# Mutating a minibinder against the UPF0201 protein NCS_11907

A lysine on one helix of the target, the UPF0201 protein NCS_11907 from Nitrososphaerota, marks the site studied here. It lies between an acidic loop and a partly hydrophobic helical surface. The structures are computed rather than measured, and every binding effect is a prediction drawn from them.

Target sequence, possibly one domain of the protein: MDELKIPNVVCKIEVYAAVNPSEDPDKVRLAVSHVILETDYQYKEGSIKATSNQLNSLVKIQETIKKHRTNKIYRRQMRFNTKGDTTWFYLNKQAAFVDVIAACEEAEESAMGPIKVILHSKDLDKVVDWLAPEMTE

Starting minibinder, 65 residues: SEIEELAEESGLDPTAAKILRAALKGPPKVRRLAEEFLEELRKHRGDPKKGKKALEAFNEALMSP

The predicted pose of the binder on its target:
Amino acid sequence: MDELKIPNVVCKIEVYAAVNPSEDPDKVRLAVSHVILETDYQYKEGSIKATSNQLNSLVKIQETIKKHRTNKIYRRQMRFNTKGDTTWFYLNKQAAFVDVIAACEEAEESAMGPIKVILHSKDLDKVVDWLAPEMTE
Amino acid sequence: SEIEELAEESGLDPTAAKILRAALKGPPKVRRLAEEFLEELRKHRGDPKKGKKALEAFNEALMSP
Repeated sequence: MDELKIPNVVCKIEVYAAVNPSEDPDKVRLAVSHVILETDYQYKEGSIKATSNQLNSLVKIQETIKKHRTNKIYRRQMRFNTKGDTTWFYLNKQAAFVDVIAACEEAEESAMGPIKVILHSKDLDKVVDWLAPEMTE
Repeated sequence: SEIEELAEESGLDPTAAKILRAALKGPPKVRRLAEEFLEELRKHRGDPKKGKKALEAFNEALMSP
């Protein structure tokens, strides 16, 4: 199967990143923009919020997972965090600012809080399988 | 590489080395912060407490106005 092909499924994507008092909101927004594409942004209650209804917004993350073979890390987090039609995972915020996509297993691994990526879909397993395909070799 | 070795000797997560390497290729302000961080790691080679403090200072400066 062509794992780069975006599946025809509905998925809502919500991304949150805290803006601590010592941080520049524009830098936090830029960090989010480096990891999530084609989103609408808002600054709400001390956080940057980005939203999208297109899996295309996750392509940069998907390509990085494939390139670095970090599938098991992301799958483990998403399986652990699944509740109904929703799951989520963390990315390192400082890494994102310098255009590095790196998973955080714990929120504390990102010094000033992580970027949280939340996925909602009735076909969540198809989304997860596209984003971080299971490696059976 | 020196960056990966310094991070390991300072008890830092491999992600810290990735961030530092990327920052050294960044815009001038980001590069200057990365160079200061690298200098602190070299200065306090093998000291996890000083290495963690240097990382915290770098992360805070990176995201500040």

Initially, the binder's helix 2 rests on target Gln94, Ala95 and Val98, while the end of helix 4 and the tail meet target Lys27 and its surroundings. Each round mutates the parent sequence, the best design so far. Mutated residues always belong to the binder.

## Round 1: Glu60 to Ala

Glu60, in helix 4, grazes target Ser22 and Met112. The Ala variant should, by prediction, bind about as well as the parent sequence, which is retained. Ala60 has no persistent target contact, suggesting that the glutamate's peripheral contacts contribute little.

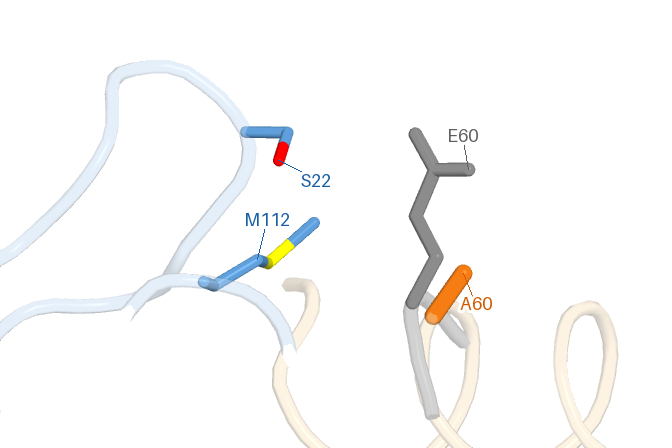
Glu60 to Ala near target Ser22 and Met112, with the old side chain gray, the new one orange and target residues blue. Throughout, dashed lines are the polar contacts of just the one model drawn; a bond that most other predictions lack is treated as absent in the text.

## Round 2: Thr15 to Asn

Thr15, in helix 2, lightly touches target Asn92 and Ala102. The predicted effect of Asn is to reduce binding, and it is discarded. Asn15 keeps only the faint Ala102 contact. A more polar side chain without threonine's methyl group may suit this edge less well.

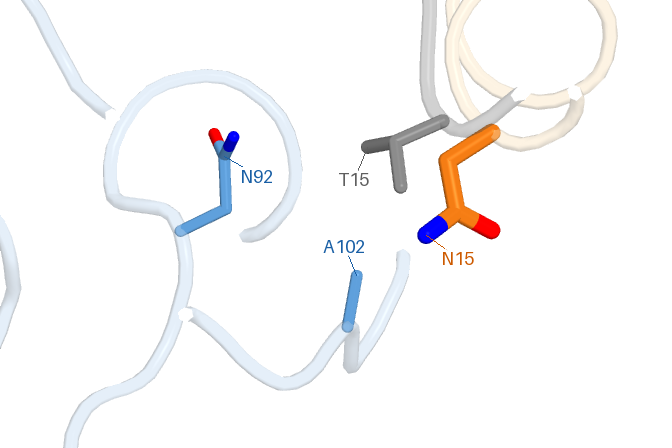
Thr15 to Asn beside target Asn92 and Ala102.

## Round 3: Ile19 to Leu, Ala23 to Val, Ser64 to Tyr

In helix 2, Ile19 lies against target Gln94 and Ala95, and Ala23 grazes Val98. In the tail, Ser64 hydrogen-bonds to the backbone of target Ser22 and, through its own backbone, to Lys27.

Affinity is estimated to be far lower than that of the parent sequence, which stands. The variant cannot be placed reliably on the target. Added bulk at 23 or 64, or the altered branching at 19, could be responsible.

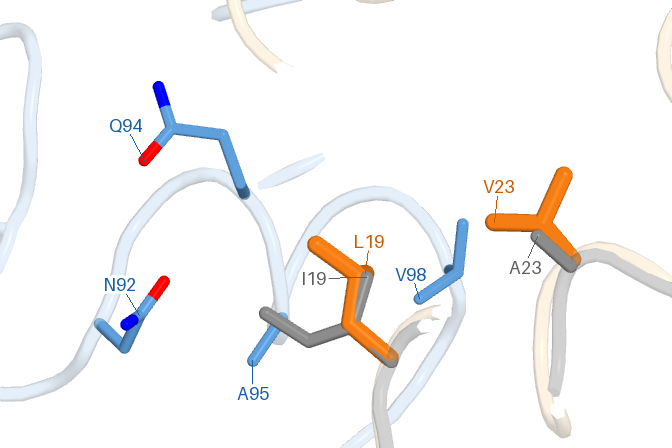
Ile19 to Leu and Ala23 to Val, laid onto the parent's pose beside target Asn92, Gln94, Ala95 and Val98.

## Round 4: Pro27 to Ser, Leu62 to Gln, Pro65 to Gln

Binder Pro27 occupies a loop with no lasting target contact. Leu62, in helix 4, nestles against target Gln94, Phe97 and Val98, and its backbone hydrogen-bonds to Lys27. The terminal Pro65 rests on target Asp24.

Per the model, the combination probably lowers affinity sharply, and it is dropped. Ser27 makes no steady contact, and Gln65 still meets Asp24. Gln62 keeps only Phe97 and the backbone bond, while binder Met63 loses Gln94. Binder Lys29 also comes close to target Lys27, so charge repulsion may compound the reduced packing, although no single mutation can be blamed.

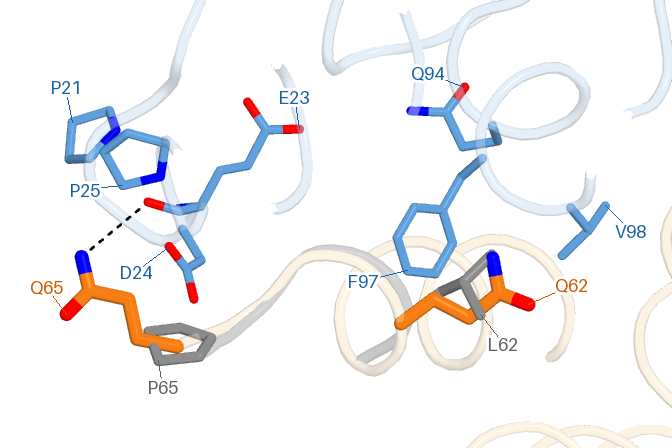
Leu62 to Gln and Pro65 to Gln near target Asp24, Gln94, Phe97 and Val98.

## Round 5: His44 to Tyr, Asn59 to Phe, Pro65 to Gln

His44 lies in a loop without steady target contact. Asn59, in helix 4, leans on target Gln94 and Ala111, and Pro65 on Asp24.

The predicted binding outlook is neutral, leaving the parent sequence unchanged. Tyr44 stays off the interface, Phe59 retains only Gln94, and Gln65 skims Ser22 and Asp24. Binder Met63 again loses Gln94, so that contact alone seems an unlikely explanation for round 4.

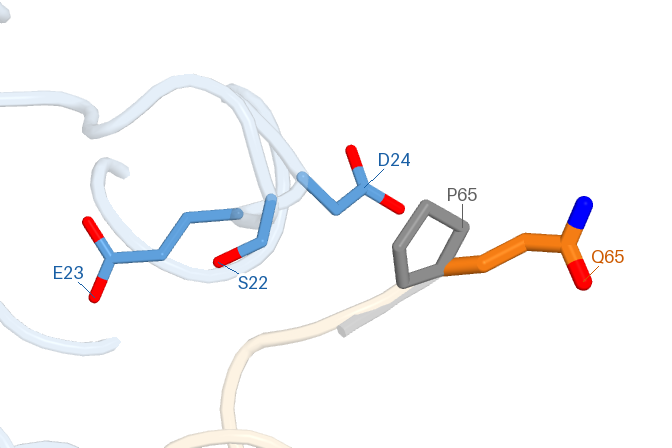
Pro65 to Gln beside target Ser22, Glu23 and Asp24.

## Round 6: Ser64 to Ala

Ser64 hydrogen-bonds to the backbone of target Ser22, and its main chain bonds to Lys27. Carrying Ala, the binder is expected to attach more firmly, and this variant becomes the parent sequence.

Ala64 keeps the Lys27 bond and gives up the one to Ser22. The contacts do not explain the gain, though the hydroxyl's bond may not have repaid the cost of shedding water.

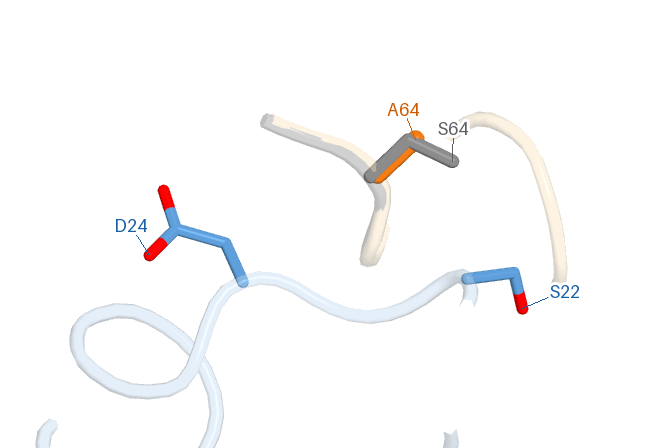
Ser64 to Ala beside target Ser22 and Asp24.

## Round 7: Lys18 to Tyr, Ile19 to Asn, Met63 to Ala

Lys18, in helix 2, brushes target Val100, and Ile19 sits on Gln94 and Ala95. Met63, in helix 4, fits among target Glu23, Lys27, Val28, Gln94 and Phe97, with a main-chain hydrogen bond to the Asp24 backbone.

In the model, this variant should bind far less tightly, and it is rejected. No dependable bound structure emerges. Removing hydrophobic packing at both 19 and 63 is a plausible cause, but Tyr18 may contribute.

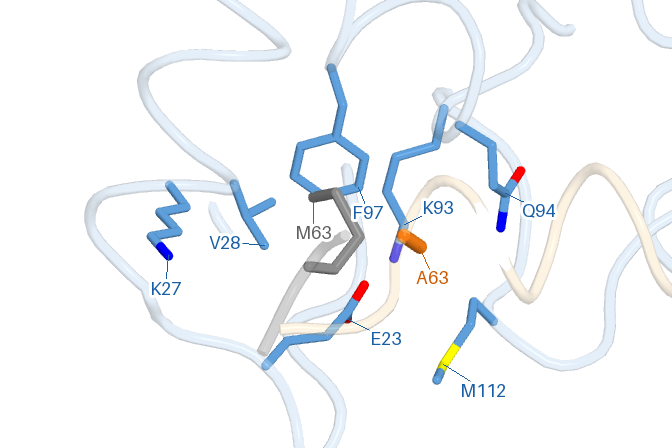
Met63 to Ala among target Glu23, Lys27, Val28, Lys93, Gln94, Phe97 and Met112.

## Round 8: Thr15 to Val, Lys29 to Glu, Val30 to Asn

Thr15 lightly touches target Asn92 and Ala102. In helix 3, Lys29 has no stable target contact and Val30 grazes target Val98.

The computed effect is to improve binding, and all three mutations enter the parent sequence. Glu29 forms a salt bridge with target Lys27, Val15 adds light contact with Ala95, and Asn30 brushes Phe97 and Val98. Pairing opposite charges is an attractive explanation, and a nonpolar residue at 15 would fit round 2, but neither effect is isolated.

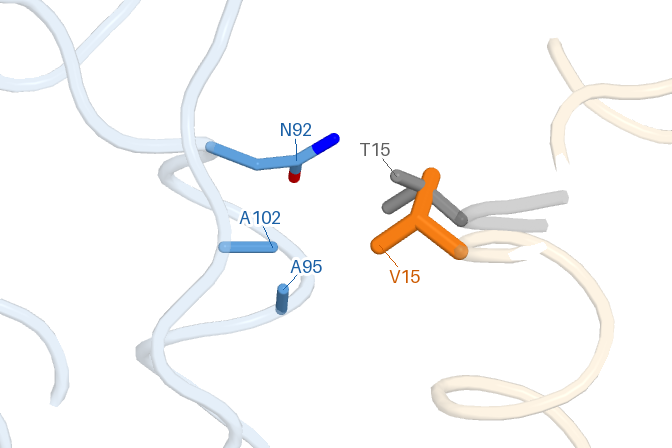
Thr15 to Val beside target Asn92, Ala95 and Ala102.

## Round 9: Ala34 to Gly

Ala34, in helix 3, makes no sustained contact with the target. The Gly variant's affinity is estimated to be close to that of the parent sequence, so Ala stays. Gly34 is likewise off the interface, and glycine's tendency to loosen helices appears to matter little here.

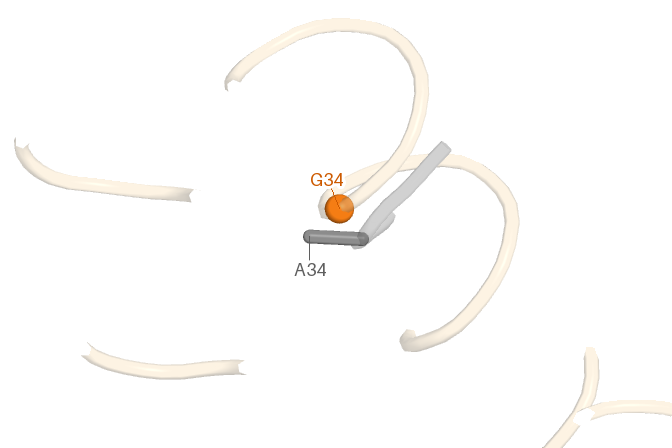
Ala34 to Gly, with no target residue close enough to be drawn.

## Round 10: Ile19 to Phe, Met63 to His, Pro65 to Lys

Ile19 now lies against target Ala95 and Val98. Met63 contacts target Glu23, Lys27, Val28, Phe97 and Met112 and keeps its backbone bond to Asp24, on which Pro65 rests.

According to the model, these mutations probably weaken affinity greatly, and none is kept. The variant's placement on the target is uncertain. Rigid rings may fit poorly where aliphatic chains sat at 19 and 63, though Lys65 cannot be excluded as a cause.

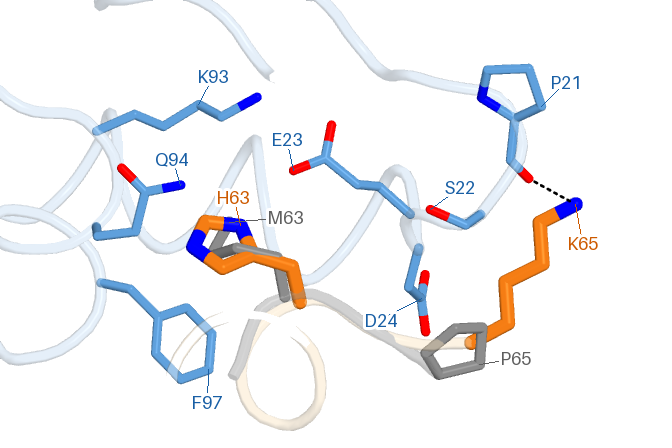
Met63 to His and Pro65 to Lys near target Glu23, Asp24, Gln94 and Phe97.

## Round 11: Pro65 to Gln

Pro65 ends the chain against target Asp24. With Gln alone, the modeled binding outlook is neutral, and the parent sequence keeps Pro. Gln65 preserves the contact, suggesting that the proline ring is dispensable and that the loss in round 4 probably arose from the other mutations.

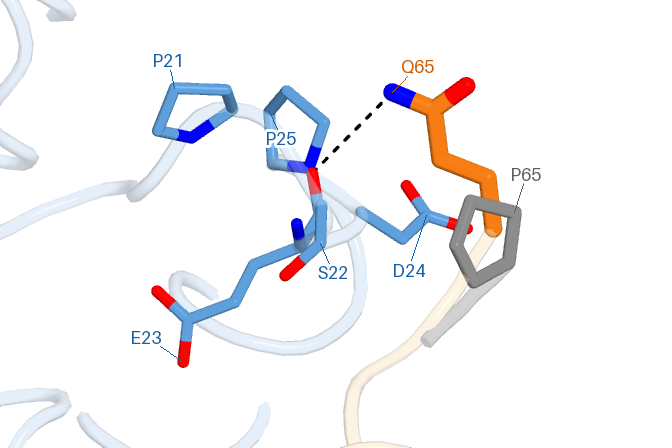
Pro65 to Gln beside the target stretch from Pro21 to Pro25.

## Round 12: Leu55 to Tyr

Leu55, in helix 4, has no regular contact with the target. With Tyr in its place, the binder is predicted to attach more firmly, and the mutation joins the parent sequence. Tyr55 has no such contact either, so the interface does not explain the gain. An effect on the binder's own fold is possible.

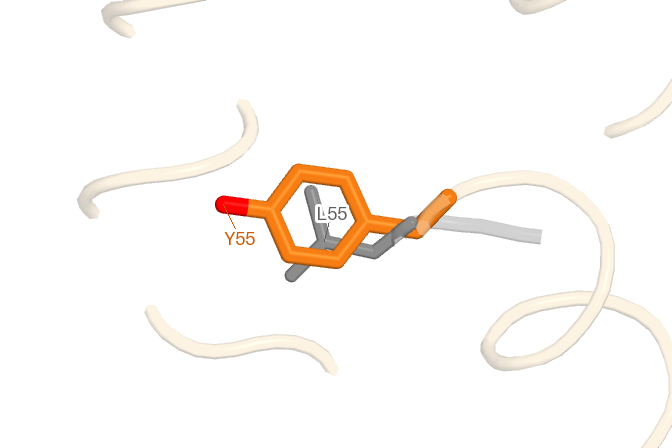
Leu55 to Tyr, with no target residue near enough to be drawn.

## Round 13: Ala22 to Trp

Ala22, in helix 2, sits against target Val98. The Trp variant should bind much less tightly, by prediction, and is discarded.

Trp22 reaches Phe97 as well as Val98. Binder Val15 settles onto target Ala95, and Glu60 gains packing and a hydrogen bond with target Ser22. However, the Glu29 salt bridge breaks, and Leu62 leaves Phe97 and Val98. The large ring probably wedges the binder out of its preferred position.

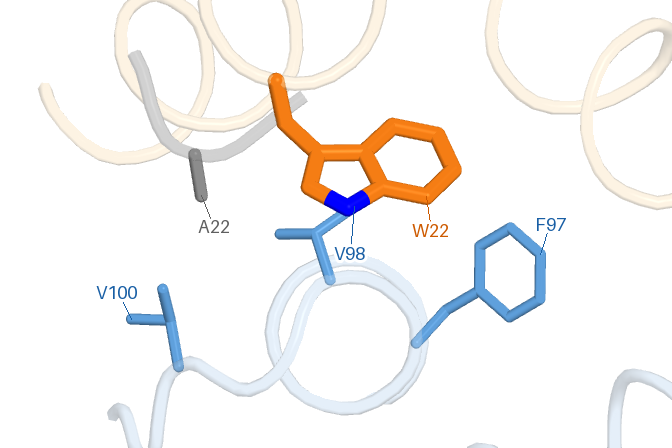
Ala22 to Trp beside target Phe97, Val98 and Val100.

## Round 14: Met63 to Leu

Met63 is surrounded by target Glu23, Lys27, Val28, Gln94 and Phe97, with its backbone bonded to Asp24. Leu does essentially nothing to predicted binding, so Met remains. Leu63 exchanges Val28 for Lys93 and preserves the rest. An aliphatic side chain of similar size appears sufficient to fill this pocket.

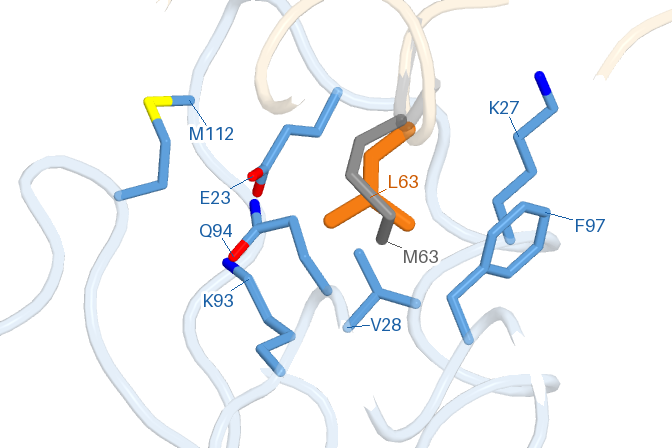
Met63 to Leu among target Glu23, Lys27, Val28, Lys93, Gln94, Phe97 and Met112.

## Round 15: Leu62 to Met

Leu62 covers target Phe97 and Val98 while its backbone bonds to Lys27. The Met variant's estimated affinity is near that of the parent sequence, which is retained. Met62 keeps the bond and Phe97 but loses Val98, and binder Met63 picks up target Met112. These small shifts may offset each other.

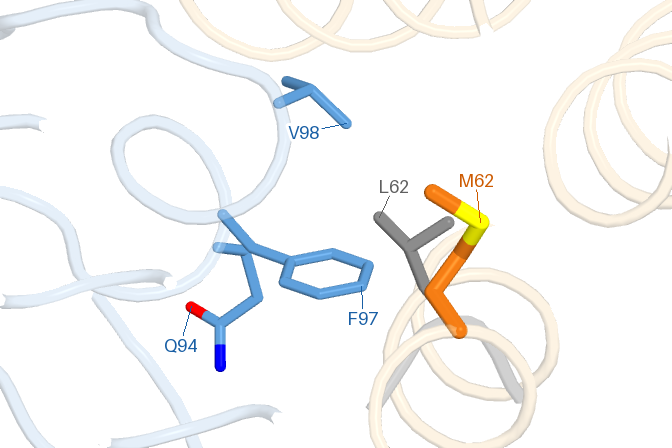
Leu62 to Met beside target Gln94, Phe97 and Val98.

## Round 16: Leu62 to Lys

Leu62 again starts against target Phe97 and Val98, with its backbone bond to Lys27. Per the model, Lys probably does not alter affinity, and Leu stays.

Lys62 retains Phe97 and the backbone bond, loses Val98, and hydrogen-bonds to target Gln94, including its main chain. Lysine's long hydrocarbon stem can likely supply packing while its amine finds polar partners, a combination the shorter Gln of round 4 may not achieve.

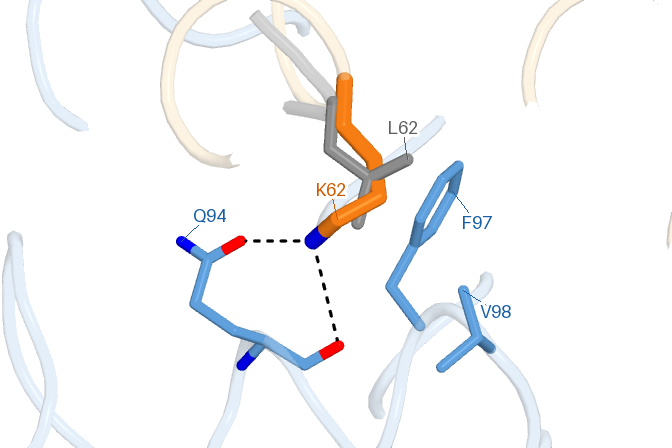
Leu62 to Lys beside target Gln94, Phe97 and Val98.

## Round 17: Ala23 to Gln

Ala23, in helix 2, only just reaches target Val98. The predicted binding outlook for Gln is strongly negative, and the parent sequence stands.

Gln23 presses on Val98 and binder Val15 on target Ala102, but the Glu29 salt bridge and the contact of Leu62 with Val98 disappear. As at position 22, extra bulk seems to displace more useful interactions, which would also fit Val23 in round 3.

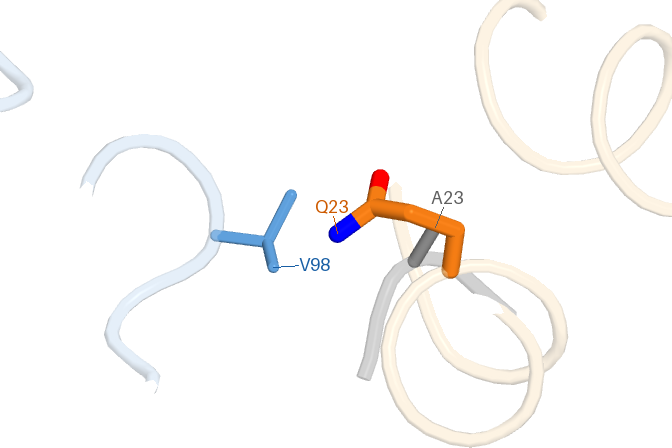
Ala23 to Gln beside target Val98.

## Round 18: Ala22 to Val, Glu60 to Gln, Ala64 to Arg

Ala22 rests on target Val98, Glu60 skims Ser22 and Met112, and the Ala64 backbone bonds to Lys27. Carrying these mutations, the binder is expected to attach less firmly, and they are not adopted.

Val22 extends to target Val100, Gln60 lies against Met112, and Arg64 keeps the backbone bond. Binder Leu62 loses Val98, as it does with Trp22, which suggests crowding at 22 without isolating it.

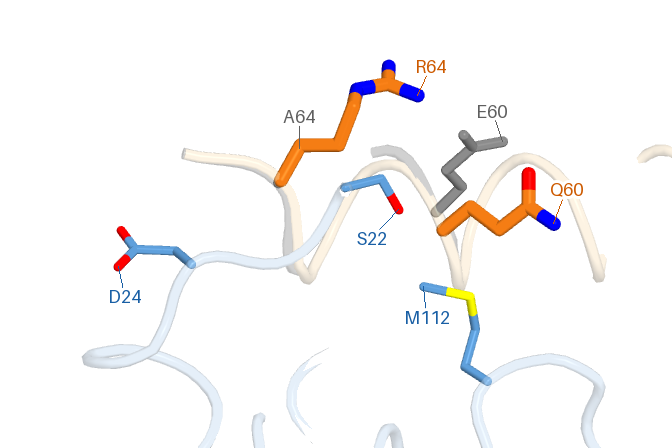
Ala64 to Arg and Glu60 to Gln near target Ser22, Asp24 and Met112.

## The resulting design

The best design carries Thr15 to Val, Lys29 to Glu, Val30 to Asn, Leu55 to Tyr and Ser64 to Ala. It is predicted to bind far better than the starting design, with a confidently modeled interface.

Final sequence: SEIEELAEESGLDPVAAKILRAALKGPPENRRLAEEFLEELRKHRGDPKKGKKAYEAFNEALMAP

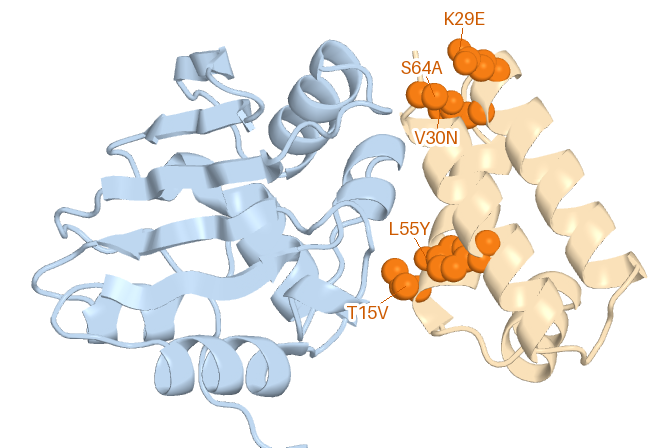
The whole final complex, with the target pale blue, the binder pale orange and side chains that differ from the start as orange spheres.

## What the target wants from a binder

The predictions favor a binder that engages target Lys27 through both the backbone at positions 62 and 64 and an acidic side chain at 29, although Glu29 is tested only alongside Val15 and Asn30. Position 63 fills the pocket beside target Val28 and Phe97 and bonds to the Asp24 backbone, with Met or Leu serving equally. Position 62 suits a side chain with enough hydrocarbon to cover Phe97, such as Leu, Met or Lys.

On helix 2, the predictions favor Ile19 against target Gln94, Ala95 and Val98, though every replacement comes with other mutations, and small alanines at 22 and 23 facing Val98. Ala is preferred over Ser at 64, and Tyr at 55 helps for reasons the contacts do not reveal. Positions 34, 60 and 65 appear tolerant.

The features to avoid are bulk at 22 or 23, Asn at 15 and, more tentatively, a positive charge near target Lys27. New contacts are not predicted to help when they cost the binder its salt bridge and its packing on Val98.